# Mutating a minibinder against a SnoaL-like domain-containing protein

The target is a SnoaL-like domain-containing protein from Nectriaceae.

Target sequence: MTSTSSHVNWTSSLDKYEKGFESIFIGEPATTQADLERLFTEDYTSIVDGKSIEFPESVEHIQHLRQVTTAIKVQVTHFLRQGNQLAERHFVTAEFSNKPPSKYEVFLFATVDESGRIERLVETLRQMDGLEEHKNLGSARA

Starting binder sequence: SEEEIMELALTMAAYSPSKAMIEAIAEFLRSGPPGLYEEFMRRLREMAERDPRIREALERYER

Co-folded model of the target and the binder:
């Protein structure tokens, strides 16, 4: 187990990762970019279900998610670290005003930097419950 | 554990296989205990015999 810095090395354990990941979805839309910059590197890249997603697109997605949801819960069931490599599985439950909640299952593999911020991730998400219009809301990007 | 790693890797590959996903899983497996990458690839090839999505992803990965 390696700790490189402060209490903000959010990928160093399951508990920290779960809280950090949950924090992506919770907050004011206006602070989204700053919040993400604390968790992901400046050169962060992502591929979700085979599609490459850029950081500004991720920011827009999370801004929208924060605007439309009334509650978010993240539960990590598997969390594995090997050097700078991370593998995990988690579930997201999203609640909305006057609409049924949505539930998602997420599988994710990533690389992290020395401070514990994510440099690259590859993610697969599936909606387990909820409206079709919400099928991709639970992703960390769009 | 090695069982957890393999279960996670194979389940993810079965849900939404792609070249990028196989690459990410492989990178993780190569950083860990020896033999896991080879076992993952062996099982993935078996799955590909029954799932055209996995077969296509694997073909792109090996190209």
């Amino acid at each position: 187990m390696t700790s490189t810095s402060s209490h903000v090395n959010w990928t160093s354990s399951l508990d920290k990762y779960e809280k950090g990941f949950e924090s992506i979805f919770i907050g004011e839309p206006a602070t989204t970019q700053a919040d993400l910059e604390r968790l992901f590197t400046e050169d962060y890249t992502s591929i979700v279900d085979g599609k490459s997603i850029e950081f500004p697109e991720s920011v827009e997605h999370i801004q929208h998610l924060r605007q439309v949801t009334t509650a978010i819960k993240v539960q990590v069931t598997h969390f594995l670290r090997q050097g700078n490599q991370l593998a995990e599985r988690h579930f997201v439950t999203a609640e909305f005003s006057n609409k049924p909640p949505s539930k998602y299952e997420v599988f994710l593999f990533a690389t992290v930097d020395e401070s514990g911020r994510i440099e690259r991730l590859v993610e697969t998400l599936r909606q387990m419950d909820g409206l079709e219009e919400h099928k991709n809301l639970g992703s960390a990007r769009a | 554990s090695e069982e957890e790693i393999m279960e996670l890797a194979l389940t993810m590959a079965a849900y939404s296989p792609s070249k990028a996903m196989i690459e990410a899983i492989a990178e993780f497996l190569r950083s860990g205990p020896p033999g896991l990458y080879e076992e993952f690839m062996r099982r993935l090839r078996e799955m590909a015999e029954r799932d055209p999505r996995i077969r296509e992803a694997l073909e792109r990965y090996e190209r």

All structures here are computed, and so is every verdict on whether a mutation strengthens, weakens or maintains binding; nothing is measured.

1. The first design changes binder Met21 to Gln in helix 2, where the methionine rests against the target's strand residues Val122 and Thr124. It ranks better than the start and becomes the parent sequence, the best design so far and the basis for comparison. Gln21 keeps the Val122 contact and hydrogen-bonds to Thr124, although binder Ser16 loses its hydrogen bond to target Asp49. An amide probably suits the threonine hydroxyl better than methionine does.

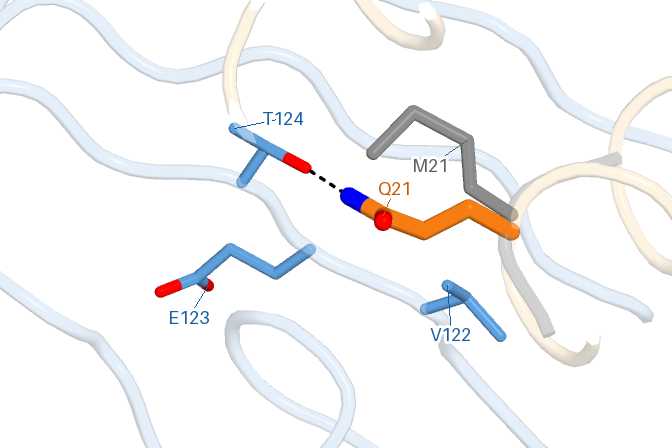
Binder Met21 to Gln, with the old side chain gray, the new one orange, and target Val122, Glu123 and Thr124 blue. In every panel, a dashed line is a polar contact in that particular model; the text follows the consensus of the predictions, so the two can differ.

2. This design combines Tyr15 to Glu in helix 1 with Ile25 to Tyr in helix 2. Tyr15 hydrogen-bonds to target Glu105 and lies against Phe107, Thr124 and Arg126, while Ile25 meets target Phe109. The calculation strongly disfavors the pair, and the parent sequence stays. The binder cannot be placed reliably. Charge repulsion from Glu105 or crowding at Phe109 could be responsible.

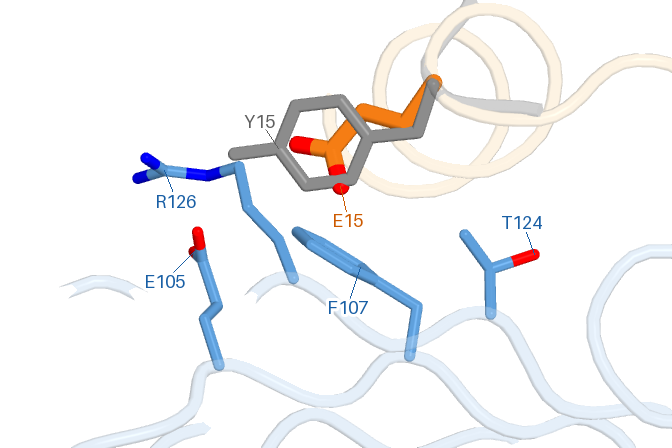
Binder Tyr15 to Glu, laid onto the earlier design's pose, with target Glu105, Phe107, Thr124 and Arg126.

3. Ala14 to Ser alters a helix 1 residue with no steady target contact. The ranking is essentially unchanged, and the mutation is not kept. Serine also stays clear of the target, so either small side chain seems acceptable.

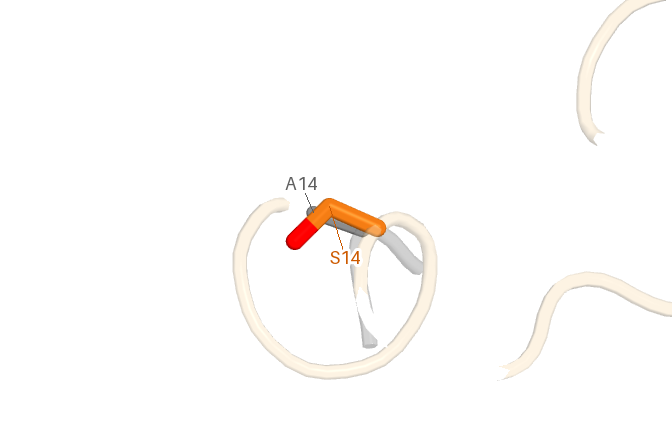
Binder Ala14 to Ser, with no target residue close enough to draw.

4. Ala26 to Gly in helix 2 comes with Gly32 to Leu in the following loop. Ala26 has no lasting target contact, and Gly32 only grazes target Gln82. The predicted effect is positive, and both mutations enter the parent sequence. Leu32 lies against target Gln85, while Gly26 remains off the interface. Binder Leu8 and Ala9 now reach target Phe109, and binder Met12 gains a backbone hydrogen bond to target Thr124, though binder Ala20 and Glu27 lose contacts. Added loop packing and a better seated helix 1 may explain the gain, but neither mutation can be credited alone.

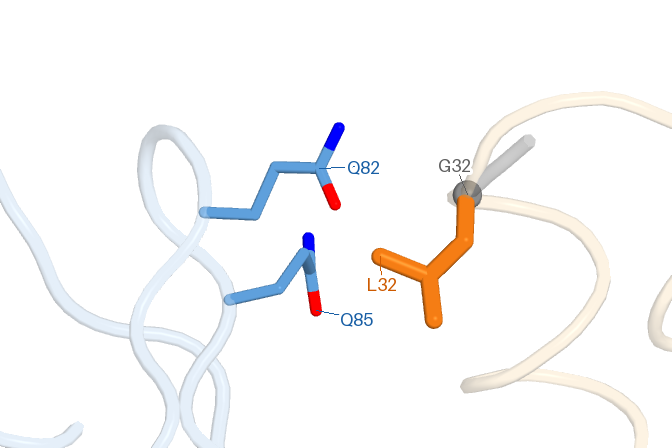
Binder Gly32 to Leu near target Gln82 and Gln85, with the old binder laid onto the new pose.

5. Ser16 to Glu changes a binder loop residue that hydrogen-bonds to target Asp49. The design ranks far worse and is set aside. Glu16 touches Asp49 and target Thr124 without making that bond, and the helix 1 contacts gained in design 4 disappear. Placing one carboxylate beside another is the likely problem.

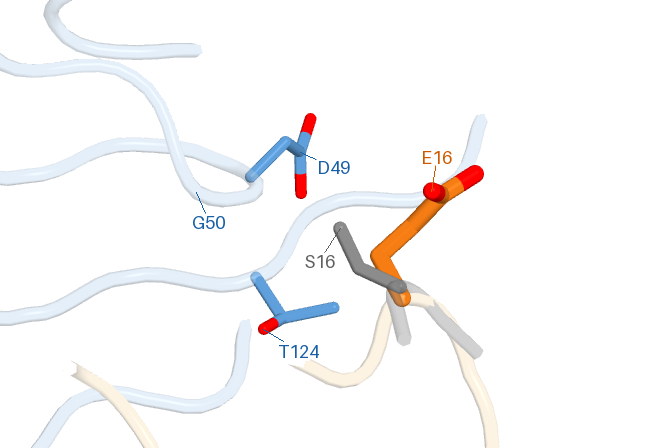
Binder Ser16 to Glu beside target Asp49, Gly50 and Thr124.

6. Ser31 to Phe replaces a helix 2 residue that touches and hydrogen-bonds to target Gln85. The predicted effect is strongly negative, so serine stays. The ring still meets Gln85, but the hydrogen bond is gone, and binder Leu8 leaves target Phe109. This polar site appears to suit a small hydroxyl-bearing side chain.

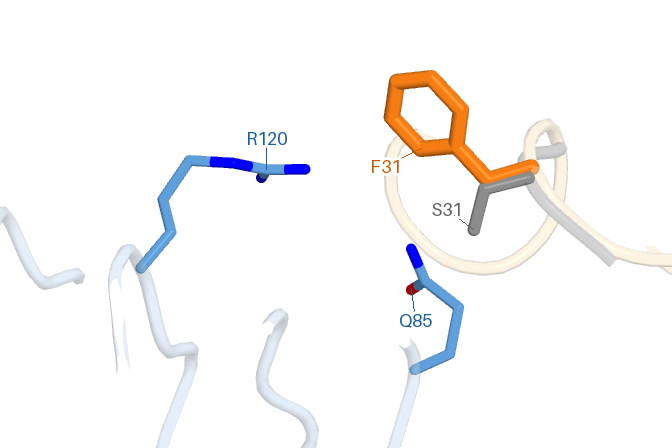
Binder Ser31 to Phe with target Gln85 and Arg120.

7. Ser18 to Arg lengthens a binder loop residue that just brushes target Gly50. The calculation disfavors it, and it is dropped. Arg18 hydrogen-bonds to the backbone of target Asp49, but binder Ser16 loses its bond to that residue, and binder Met12 loses its bond to target Thr124. The new interaction may come at the expense of more useful ones.

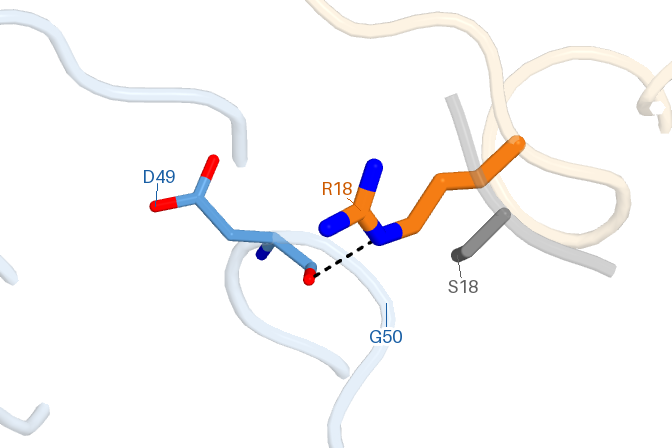
Binder Ser18 to Arg next to target Asp49 and Gly50.

8. Ala14 to Ser is paired with Glu46 to Ala in helix 3. Neither original residue steadily touches the target. This design ranks far below the parent sequence, which stands. The new residues also lie off the interface, yet binder Met12 loses its hydrogen bond to target Thr124, and binder Ser16 and Gln21 lose theirs to target Asp49. Because Ala14 to Ser was neutral in design 3, suspicion falls on Glu46 to Ala, perhaps acting through the binder's own fold.

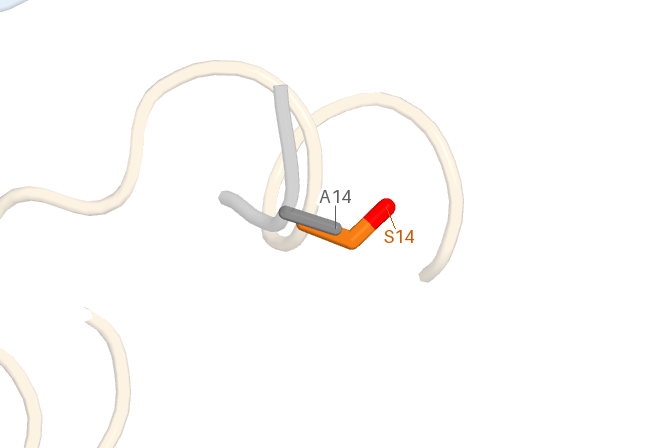
Binder Ala14 to Ser, with no target residue within drawing range.

9. Leu8 to Gln in helix 1 accompanies Phe28 to Leu in helix 2. Leu8 contacts target Arg89, Phe107 and Phe109, while Phe28 covers target Gln85, Leu86, Ala87, Phe109 and Ala110. The pair is heavily disfavored and is not carried forward. No dependable binding arrangement emerges. Added polarity and a lost ring could each weaken packing on this largely hydrophobic surface, and their effects cannot be separated.

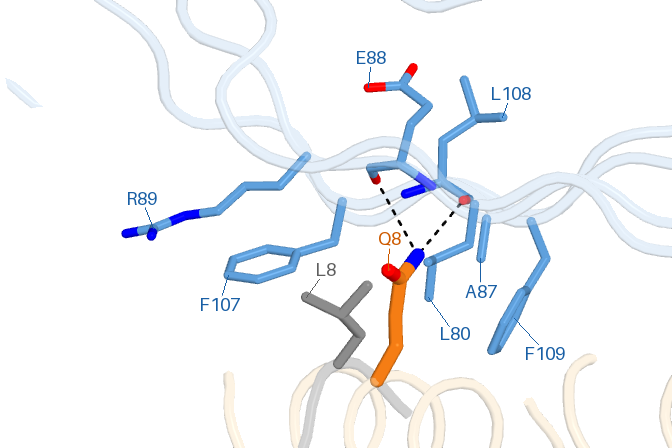
Binder Leu8 to Gln among target residues including Ala87, Arg89, Phe107 and Phe109.

10. Ile5 to Val shortens a helix 1 side chain that lightly touches target Leu80, Ala87 and Phe109. The result ranks far worse, so isoleucine remains. Valine retains only a faint contact with Leu80. Binder Leu8 and Ala9 come away from Phe109, and binder Met12 loses its backbone bond to target Thr124. The extra carbon of isoleucine may help position the whole helix.

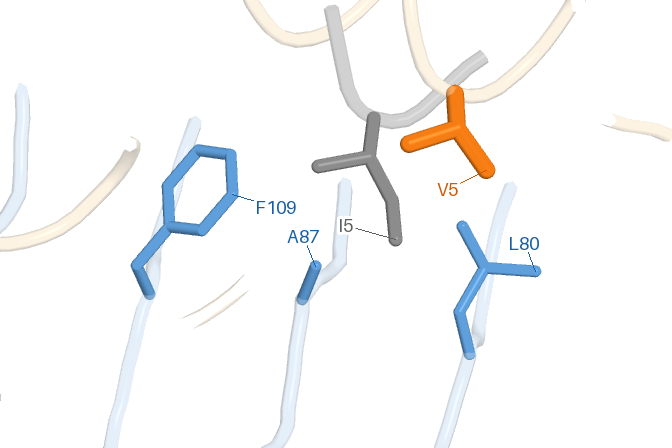
Binder Ile5 to Val with target Leu80, Ala87 and Phe109.

11. Arg30 to Lys in helix 2 and Arg60 to Glu in helix 4 change residues with no persistent target contact. The calculation favors this design, which becomes the parent sequence. Neither new residue engages the target, so the contacts do not explain the gain. Altered net charge or interactions within the binder are possibilities.

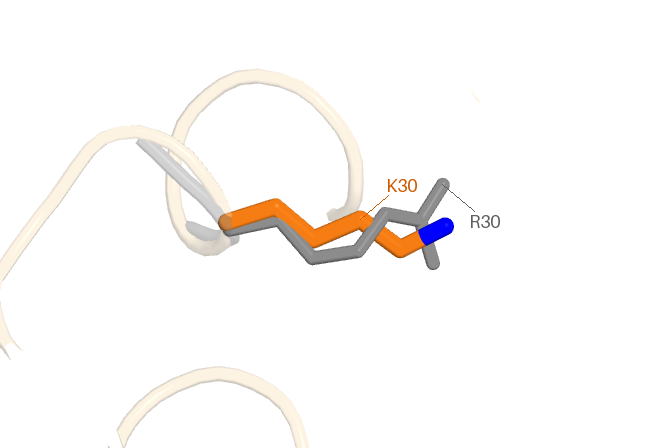
Binder Arg30 to Lys, with no target residue near enough to show.

12. Tyr15 to Phe is combined with Ser31 to Pro. Tyr15 lies against target Phe107, Thr124 and Arg126, and Ser31 hydrogen-bonds to target Gln85. The predicted effect is negative, and neither mutation is kept. Phe15 preserves the tyrosine's contacts, whereas Pro31 only skims Gln85, which gains a backbone hydrogen bond with binder Phe28. Losing the serine hydroxyl is a plausible cost, as in design 6, but the change at position 15 may contribute.

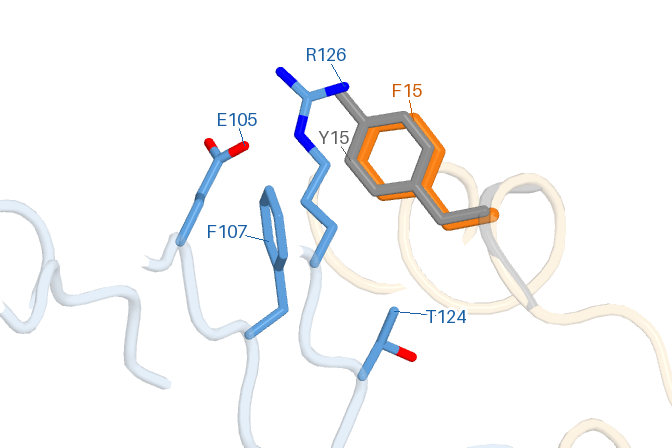
Binder Tyr15 to Phe with target Glu105, Phe107, Thr124 and Arg126.

13. Tyr15 to Phe now comes with Phe28 to Trp. Tyr15 contacts target Phe107, Thr124 and Arg126, and Phe28 sits in the patch around target Ala87 and Phe109. The design ranks much worse, leaving the parent sequence in place. Its position on the target is uncertain. Since Phe15 kept its contacts in design 12, the likelier cause is a tryptophan too large for the site.

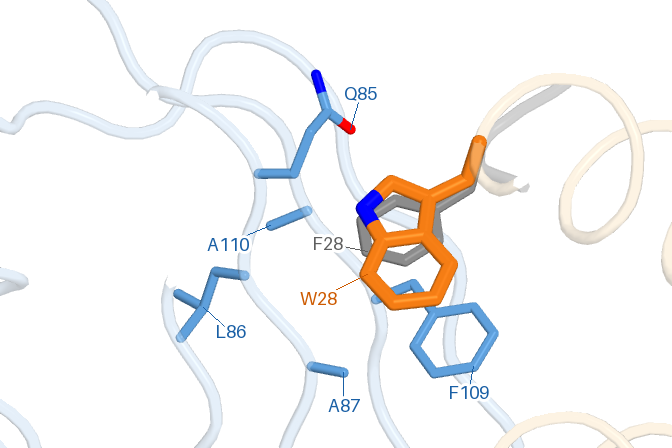
Binder Phe28 to Trp with target Gln85, Leu86, Ala87, Phe109 and Ala110.

14. Ile5 to Asp and Tyr15 to Asp both alter helix 1. Ile5 now rests on target Leu80, and Tyr15 on target Phe107, Thr124 and Arg126. The calculation strongly disfavors the combination, which is discarded. It yields no trustworthy model of the complex. Short, charged side chains probably cannot replace the nonpolar packing, though the share of each mutation is unknown.

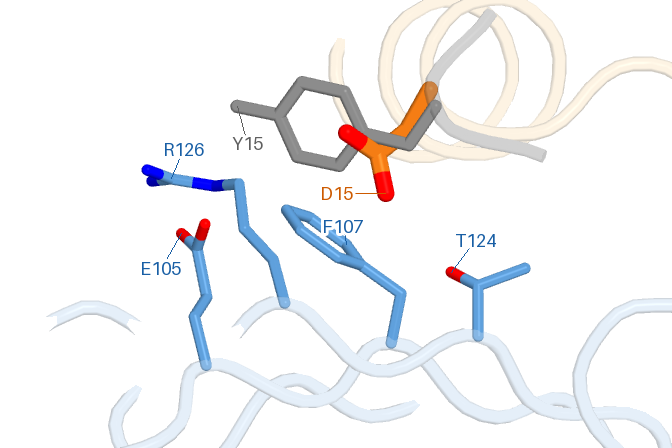
Binder Tyr15 to Asp with target Glu105, Phe107, Thr124 and Arg126.

15. Ala14 to Ser is tested alone on the current parent sequence, where the alanine still lacks a steady target contact. The predicted effect is about neutral, and alanine is retained. Serine again finds no partner on the target, which supports the inference that Glu46 to Ala drove the loss in design 8.

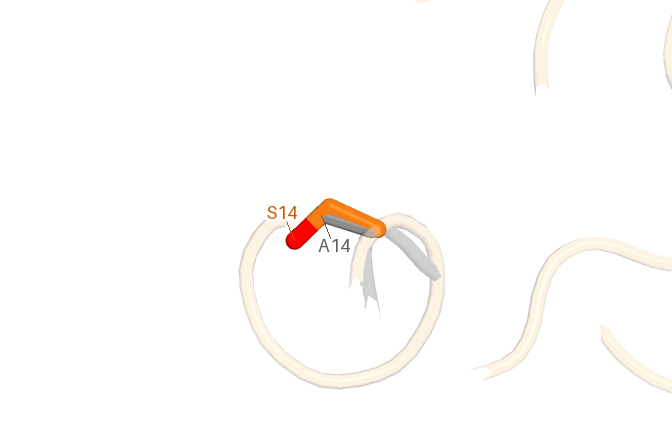
Binder Ala14 to Ser, too far from the target for any of its residues to appear.

16. Leu8 to Tyr enlarges a helix 1 residue that contacts target Ala87, Arg89, Phe107 and Phe109. It ranks far worse and is not adopted. Tyrosine keeps those neighbors and adds hydrogen bonds to the backbones of target Glu88 and Leu108, so the contacts alone do not account for the drop. Burying a bulky ring with a polar tip may cost more than those bonds return.

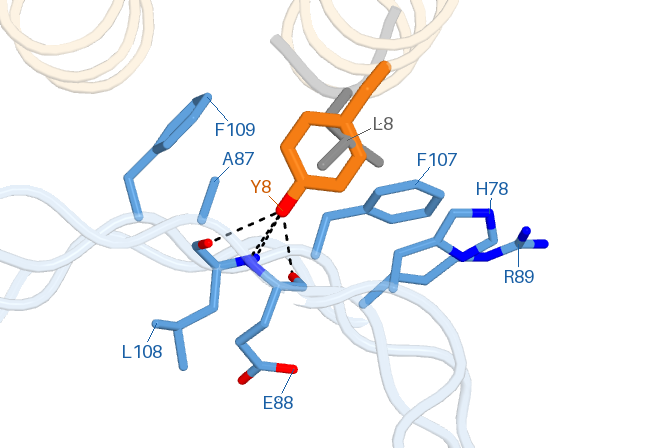
Binder Leu8 to Tyr among target residues including Glu88, Arg89, Phe107, Leu108 and Phe109.

Design 11 is the best overall and ranks far better than the start, with a confidently predicted interface. It carries Met21 to Gln, Ala26 to Gly, Arg30 to Lys, Gly32 to Leu and Arg60 to Glu.

Final binder sequence: SEEEIMELALTMAAYSPSKAQIEAIGEFLKSLPPGLYEEFMRRLREMAERDPRIREALEEYER

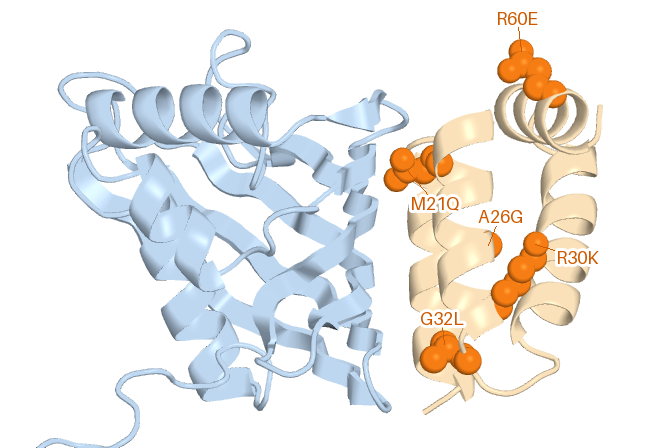
The whole final complex, with the target pale blue, the binder pale orange, and side chains that differ from the start as orange spheres.

The predictions favor a binder whose first two helices lay nonpolar side chains across the target's strands, around Leu80, Ala87, Phe107, Phe109 and Val122. On the binder, that means isoleucine at 5, leucine at 8, an aromatic ring at 15 and phenylalanine at 28, supported by Met12 and Ile25. Around this core, the calculation prefers neutral hydrogen-bonding groups: binder Ser16 with target Asp49, binder Gln21 with target Thr124 and nearby backbone, and binder Ser31 with target Gln85. Binder Gly26 with Leu32, and Lys30 with Glu60, are favored as pairs, with their individual roles unresolved.

The predictions argue against valine at binder position 5, tyrosine at 8, an acid at 16, arginine at 18 and a large ring at 31. Paired mutations also caution against an acid at 15, resizing Phe28 or removing Glu46. For predicted binding to this target, preserving the fit of the core and its surrounding hydrogen bonds appears to matter more than simply adding contacts.